Side-chain changes in a nanobody against a Bacillota S24/S26 family peptidase

A site built from exposed strands and their neighboring loops asks several things of a binder at once. Backbone groups need hydrogen-bond partners, nonpolar side chains need a matching surface, and the charged residues among them have to be accommodated. The target here, an S24/S26 family peptidase from Bacillota (possibly a single domain of it), presented such a site to a nanobody. All structures were computer models, and every binding outcome was predicted from them rather than measured.

Target sequence: MSKSTFEEVLAEKGTLIYTNVGDSMYPLIKPRDLLVIKRPELPLKRLDIPLYKRDSGQYVLHRILKVRKDDYLICGDNRVGTESGITDRHIIGVLTDIIRNGETISVYSTKNRIYAHLYCDFMPLKRVIFRIKQVFK

Starting nanobody: QLQLVESGGGLVQAGGSMRLSCAASGFSKRTEMGWHRQAPGKQRELVAKIIRDYTEYDDSVKGRFTISRDNTKNTVYLQMNSLKVEDTAVYYCAAEVFTEYGAYTYWGQGTQVTVSS

Computed backbone of the complex, before any changes:
């Protein structure tokens, strides 16, 4: 058994393809999806989806809500809690495509851009939707 | 217990075919599986990999080798056709597990493939 970092794999291969567990980027990322991660072009832009490494060493894949002077404001698509303090030095890569049922789906397609603006960008609406979901559980 | 056991290697004439098997116990069906090879005096190199239905091949084996996976048997296969003397190597099954804290690679013990002219 040997251990490597995601950044080493990405540097060697140019593209990192793997499966994710959890639901923090649902519904963009669904169970059984393959995630295509490419080298980042820094600085990243609003609504990009970085793969980043926290100071704890944990790798996370979430969406940028705002590019700020000293950091990125980040949140999972299926979350309402935001994360601060993520900077360019934490960024390992960026999600560009999802492979689902043999089909390659661009994260930057027109449909996914509309989804990002309507669902992720408007946090007050997103919070209302999440409250409605809690009531109907 | 996580374990990789290769089988199916041996001696074959150039132009022939051979199928390698890798029994992969303890790994999820989401795990990247692959075959690597190491010829004498050379570095170990990727031959083929598979993640669910996605496959990749080294250019030297495209059209000749096929990787496949049977999740009901927890087994990964490498079908090698039109074998060349240059394909002579020890073939290793590999599993790459991506976690929240890094990537881990597991290796089998290898099986010898010898292609004679």
């Amino acid at each position: 058994m040997s251990k490597s970092t995601f950044e080493e794999v990405l540097a060697e291969k140019g593209t990192l393809i793997y499966t994710n567990v959890g639901d923090s980027m649902y519904p963009l990322i669904k169970p059984r999806d393959l995630l295509v991660i490419k080298r980042p072009e820094l600085p990243l832009k609003r609504l990009d989806i970085p793969l980043y490494k926290r100071d704890s060493g944990q790798y996370v894949l979430h969406r940028i809500l705002k590019v700020r002077k000293d950091d990125y404001l980040i949140c999972g698509d299926n979350r309402v809690g935001t994360e601060s303090g993520i900077t360019d030095r934490h960024i390992i890569g960026v999600l560009t495509d999802i492979i689902r049922n043999g089909e390659t789906i661009s994260v930057y397609s027109t449909k996914n851009r509309i989804y990002a603006h309507l669902y992720c960008d408007f946090m007050p609406l997103k919070r209302v939707i999440f409250r409605i979901k809690q009531v109907f559980k | 217990q996580l374990q990789l056991v290769e089988s199916g290697g041996g001696l074959v004439q150039a132009g022939g075919s051979m199928r390698l098997s890798c029994a992969a116990s303890g790994f999820s069906k989401r795990t990247e599986m692959g075959w690597h090879r190491q010829a004498p005096g050379k570095q170990r190199e990727l031959v083929a990999k598979i993640i669910r239905d996605y496959t990749e091949y080294d250019d030297s084996v495209k059209g000749r080798f096929t990787i496949s996976r049977d999740n009901t048997k927890n087994t990964v296969y490498l079908q090698m056709n039109s074998l060349k003397v240059e394909d002579t190597a020890v073939y290793y099954c590999a599993a790459e597990v991506f976690t929240e804290y890094g990537a881990y690679t597991y290796w089998g013990q290898g099986t010898q493939v010898t292609v004679s002219s």

Residues are numbered sequentially along each chain, not by an antibody scheme. In the starting model, the binder's CDR3 formed backbone hydrogen bonds from Ala103 and Thr105 to target Ser4 and Ser2, and from Glu100 to target Tyr59. Binder Phe98 lay against target Phe6, Leu16 and Tyr18. In CDR2, Ile51 and Tyr54 covered target Ile17 and Leu34, while Arg52 sat close to the like charge of target Arg32. Each design was compared with its parent, the best design up to that point.

The first design, R30T/Y101S, was predicted to be neutral. In CDR1, Arg30 had only grazed target Thr19, Asn20 and Val21, and threonine made no lasting contact. Tyr101 had rested on target Gly57 and Gln58, whereas serine hydrogen-bonded to target Lys3. Binder Glu100 also lost its backbone bond to target Tyr59. Gains and losses may have balanced, and the starting design remained the parent.

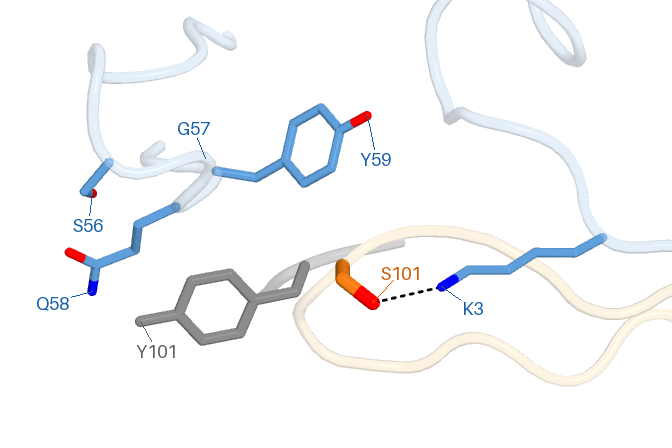
Y101S is shown with the old side chain in gray, the new one in orange, and target residues including Lys3, Gly57 and Gln58 in blue. The close-ups each come from a single predicted structure, whose polar contacts are dashed; the description keeps to bonds found in a majority of the models.

With Y104H/T105S, computed binding went down. Histidine still lay against target Met1 and Lys3, and serine kept the backbone bond to target Ser2, although binder Tyr54 lost touch with target Ile17. The smaller, more polar ring may have covered the target's N-terminus less well, but the two changes were not separated.

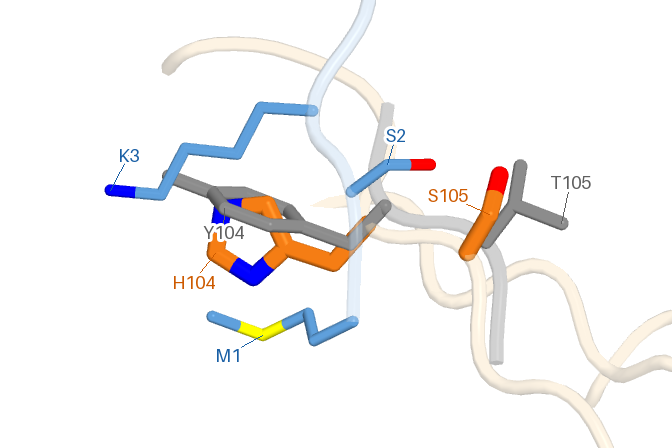
Y104H/T105S is shown beside target Met1, Ser2 and Lys3.

A103I was predicted to be beneficial. Alanine at this CDR3 position had supplied a backbone bond to target Ser4. Isoleucine kept it and also reached Phe6 and Val9 on the target's helix, while binder Ile51 shifted from target Ile17 to Tyr18 and Thr19. A residue held by its backbone can still have unused room around its side chain, and the larger hydrocarbon probably filled such a space. This design became the parent.

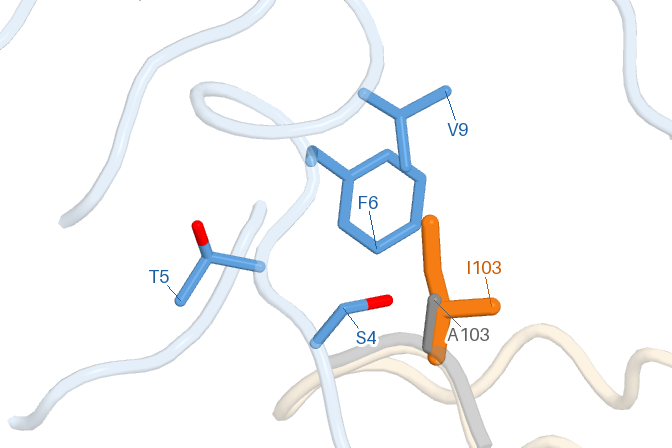
A103I is shown with target Ser4, Phe6 and Val9.

F98V/Y101A came out far behind in the prediction. Phe98 had spanned target Phe6, Leu16 and Tyr18, but valine reached only Phe6. Ala101 gave up the tyrosine's contact with target Gly57 and Gln58, and its backbone bonded to target Lys3. Binder Ile51 and Glu100 lost contacts too, and a salt bridge from binder Glu96 to target Lys13 did not make up the difference. Since a small residue at 101 had been tolerated earlier, removal of the Phe98 ring was the likelier cause.

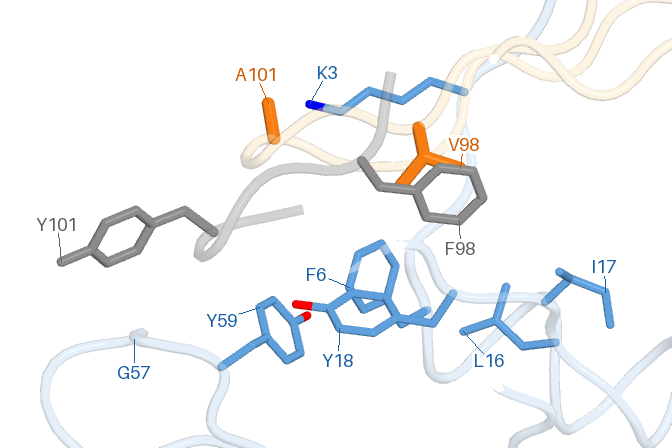
F98V/Y101A is shown among target Lys3, Phe6, Leu16, Tyr18 and Gly57.

For R30G/I51L, the predicted effect was positive. Glycine, like the arginine before it, only brushed target Thr19. Leu51 retained the isoleucine's contacts with target Tyr18, Thr19 and Leu34 and added Ile17, although binder Tyr54, Phe98 and Ile103 each shed some packing. Leucine branches farther from the backbone than isoleucine and may have fitted these strands better. Removing a positive charge from a binder facing target Arg32 could also have helped. Both changes were carried forward with A103I.

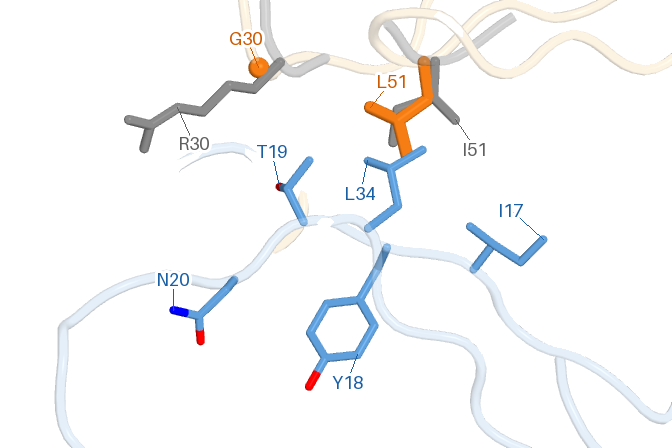
R30G/I51L is shown with target Ile17, Tyr18, Thr19 and Leu34.

T105Q was predicted to be harmless but brought no advantage, so it was not kept. Glutamine made the same backbone bond to target Ser2 as threonine, and the backbone of binder Tyr101 gained a bond to target Lys3. Position 105 engaged the target through its main chain, which probably left some freedom in the side chain.

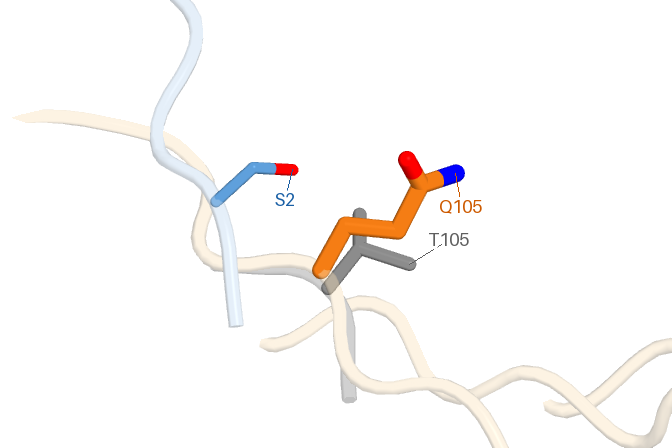
T105Q is shown next to target Ser2.

G102R/Y106R was predicted to be deleterious. Gly102 had lightly touched target Ser4, Phe6 and Tyr59, and arginine there lay against target Lys3. Arg106 stayed on target Met1, as the tyrosine had. The contacts showed no clear loss, but adding positive charges near a lysine and the N-terminus may have been costly, as may giving up an aromatic ring beside methionine.

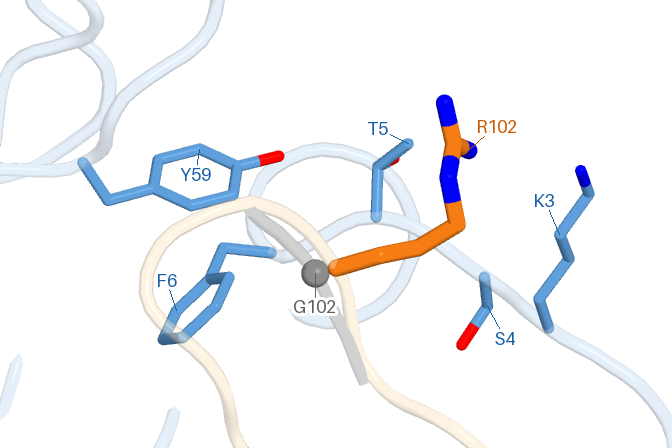
G102R is shown with target Lys3, Ser4, Phe6 and Tyr59.

S28D/D53G left computed binding about where it was. Neither position 28 in CDR1 nor position 53 in CDR2 held a stable contact with the target, before or after, and together the changes preserved the net charge. The parent was retained.

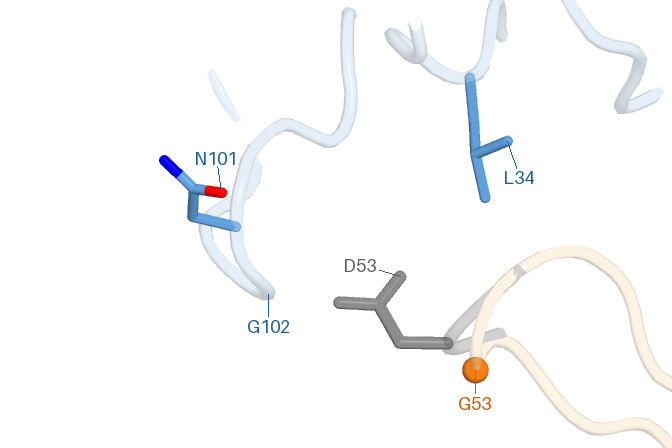
D53G is shown with target Leu34, Asn101 and Gly102.

Computed binding went down sharply with G30Y/T105D. Tyrosine reached target Arg32, where glycine had only skimmed Thr19, and aspartate kept the backbone bond to target Ser2. Binder Tyr54 came away from target Leu34, yet other contacts formed, including a hydrogen bond from binder Arg52 to the backbone of target Arg32. The contacts therefore did not explain so large a drop. Bulk at 30 and the cost of partly shielding a carboxylate from water at 105 were both possible causes.

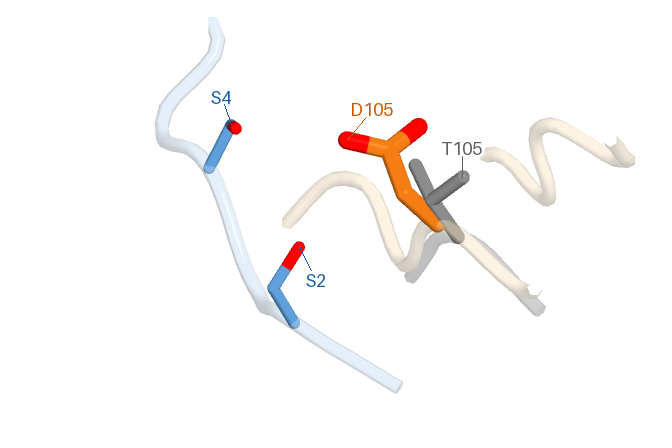
T105D is shown beside target Ser2 and Ser4.

The predicted effect of R52E/G102V was strongly negative. Arg52 had lain against target Arg32 and Leu34, so reversing its charge might have been expected to create a salt bridge. Instead the binder shifted, and Glu52 settled against the target's Ile99 and Gly102, bonding to that glycine's backbone. Binder Val102 met target Lys3. Despite some new contacts, binder Leu51 left target Tyr18, Tyr54 left target Leu34, and Glu100 lost its bond to target Gln58. The arginine's packing may have mattered more than its repulsion, or valine may have strained a loop that glycine fitted easily.

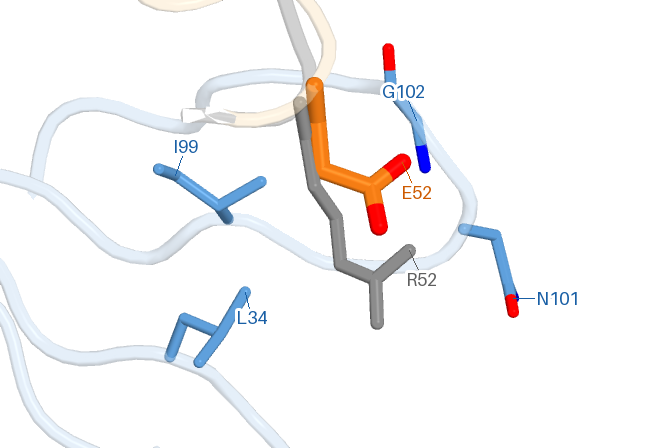
R52E is shown near target Leu34, Ile99 and Gly102, with the old binder laid onto the new pose.

Y101K/Y104L came out behind the parent in the prediction. Lysine exchanged the ring's contact with target Gly57 and Gln58 for a hydrogen bond to the backbone of target Ser56. Leu104 still touched target Met1 and Lys3. As with histidine earlier, a replacement for Tyr104 kept the same neighbors in a poorer design. This suggested that the broad ring was useful, though the lysine could also have been responsible.

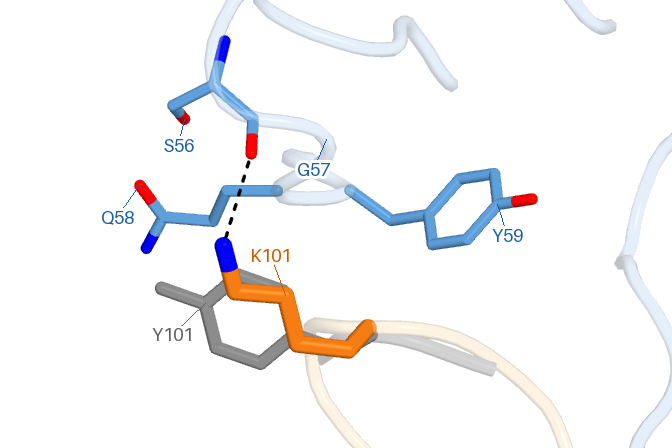
Y101K is shown with target Ser56, Gly57 and Gln58.

L51F/R52K was predicted to be harmful. Phenylalanine touched target Ile17, Tyr18, Thr19 and Leu34 just as leucine had, and lysine remained against target Arg32 and Leu34. These contacts offered no explanation. A rigid ring may have fitted less comfortably, or lysine may have been a poor substitute for arginine's flat guanidinium group.

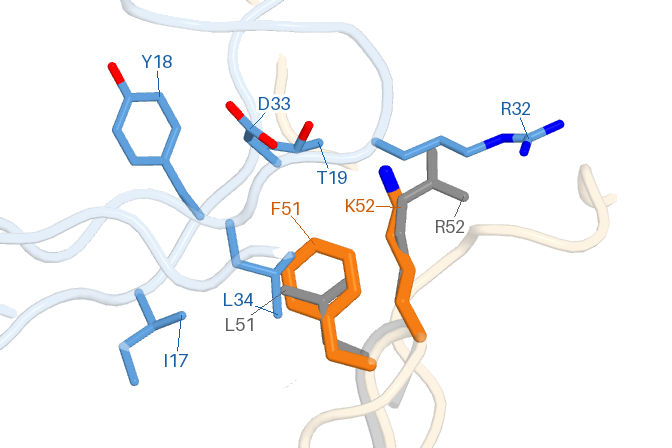
L51F/R52K is shown among target Ile17, Tyr18, Thr19, Arg32 and Leu34.

G102Q came out level in the prediction and was not adopted. Where glycine had made only glancing contact, glutamine lay along target Lys3 and hydrogen-bonded to the backbone of target Ser4. Binder Phe98 and Ile103 gained packing as well. Glycine was thus not essential here, and the extra contacts may have been offset by the cost of ordering a flexible polar side chain.

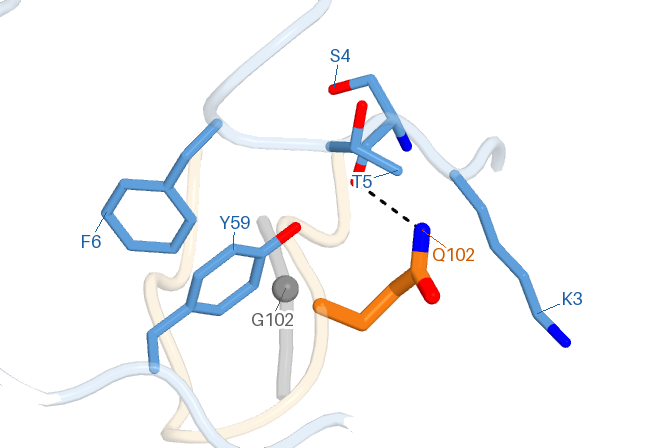
G102Q is shown with target Lys3, Ser4, Thr5 and Phe6.

With K29D/E96T, computed binding went up. Lys29 in CDR1 had had no regular partner, whereas aspartate formed a salt bridge with target Arg32. Binder Arg52 also gained a hydrogen bond to that residue's backbone. Glu96 had paired with target Lys13 in the starting design but made no lasting contact in this parent, and neither did threonine. An acid placed near the two arginines was the more plausible source of the gain, although it was not tested alone. Both changes passed into the new parent.

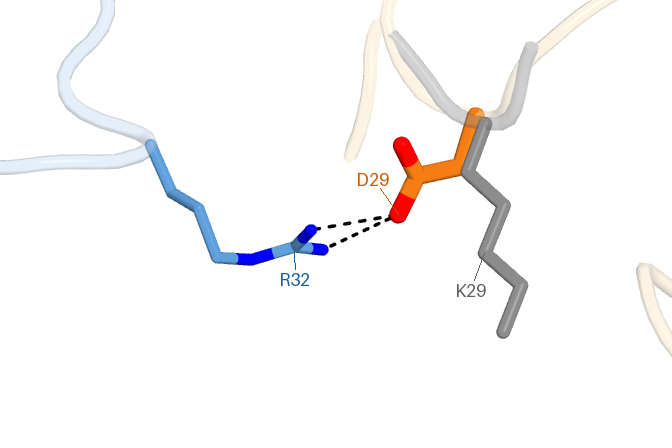
K29D is shown with target Arg32.

R52H/Y104P was predicted to be severely deleterious. In the parent, Arg52 had engaged target Arg32, and Tyr104 had covered target Met1 and Lys3. The variant could not be placed reliably on the target, so its contacts were unknown. Histidine lacks arginine's reach, and proline could have distorted the backbone between binder Ile103 and Thr105, but both ideas remained conjecture.

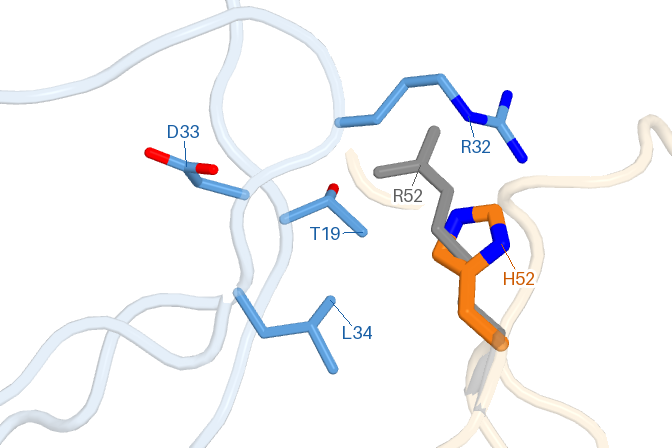
R52H is shown near target Thr19, Arg32 and Leu34, with the variant laid onto the parent's pose.

L51W/I103L fell far behind in the prediction. Tryptophan touched target Ile17 and Leu34 but lost the leucine's contacts with Tyr18 and Thr19. Leu103 preserved both the backbone bond to target Ser4 and the contact with target Phe6. The visible disruption was at 51, suggesting that the indole was too bulky, although altered branching at 103 may have contributed.

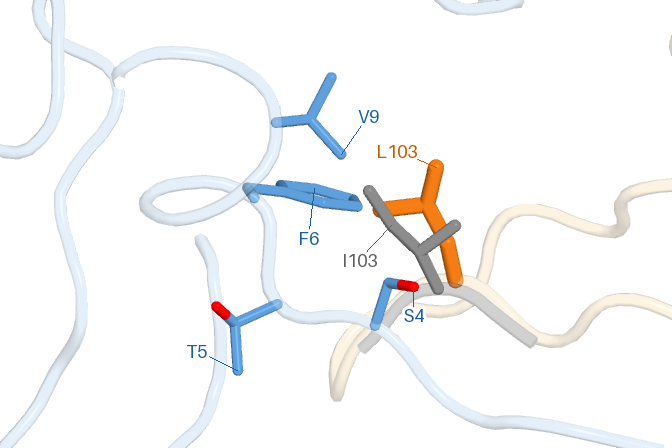
I103L is shown with target Ser4, Phe6 and Val9.

The best design overall carried K29D/R30G/I51L/E96T/A103I. It came out far ahead of the start in predicted binding, and its interface was modeled with confidence.

Final nanobody: QLQLVESGGGLVQAGGSMRLSCAASGFSDGTEMGWHRQAPGKQRELVAKILRDYTEYDDSVKGRFTISRDNTKNTVYLQMNSLKVEDTAVYYCAATVFTEYGIYTYWGQGTQVTVSS

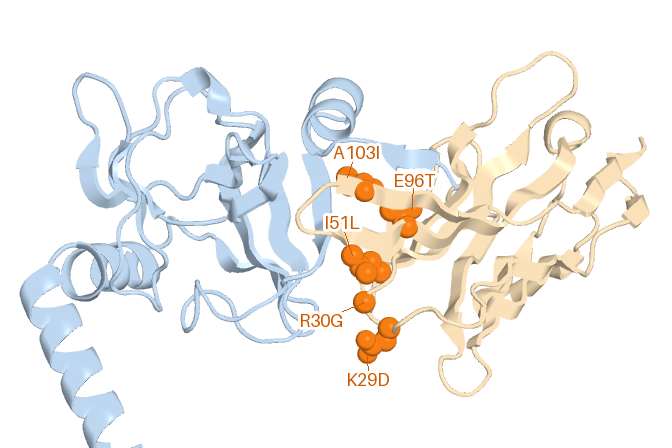
The whole final complex is shown with the target in pale blue, the binder in pale orange, and the side chains that differ from the start as orange spheres.

Against this target, the predictions favored a CDR3 whose backbone paired with target Ser2, Ser4 and Tyr59 while its side chains covered the nearby nonpolar surface. Isoleucine at binder position 103, against target Phe6, had the clearest support because it was tested alone. Paired changes pointed less directly to keeping Phe98 against target Phe6 and Tyr18, and Tyr104 over target Met1 and Lys3. In the other loops, the preferred arrangement was a medium-sized aliphatic residue, leucine, at 51, with Tyr54 beside it on the target's strands, glycine at 30, and Asp29 and Arg52 both engaging target Arg32.

Serine at binder position 101 and glutamine at 102 or 105 were tolerated without predicted gain. The features to avoid, each seen only alongside another change, were aromatic bulk at 30 or 51, a small side chain at 98, replacement of Arg52 or Tyr104, valine at 102, aspartate at 105, and added arginines facing the target's N-terminus.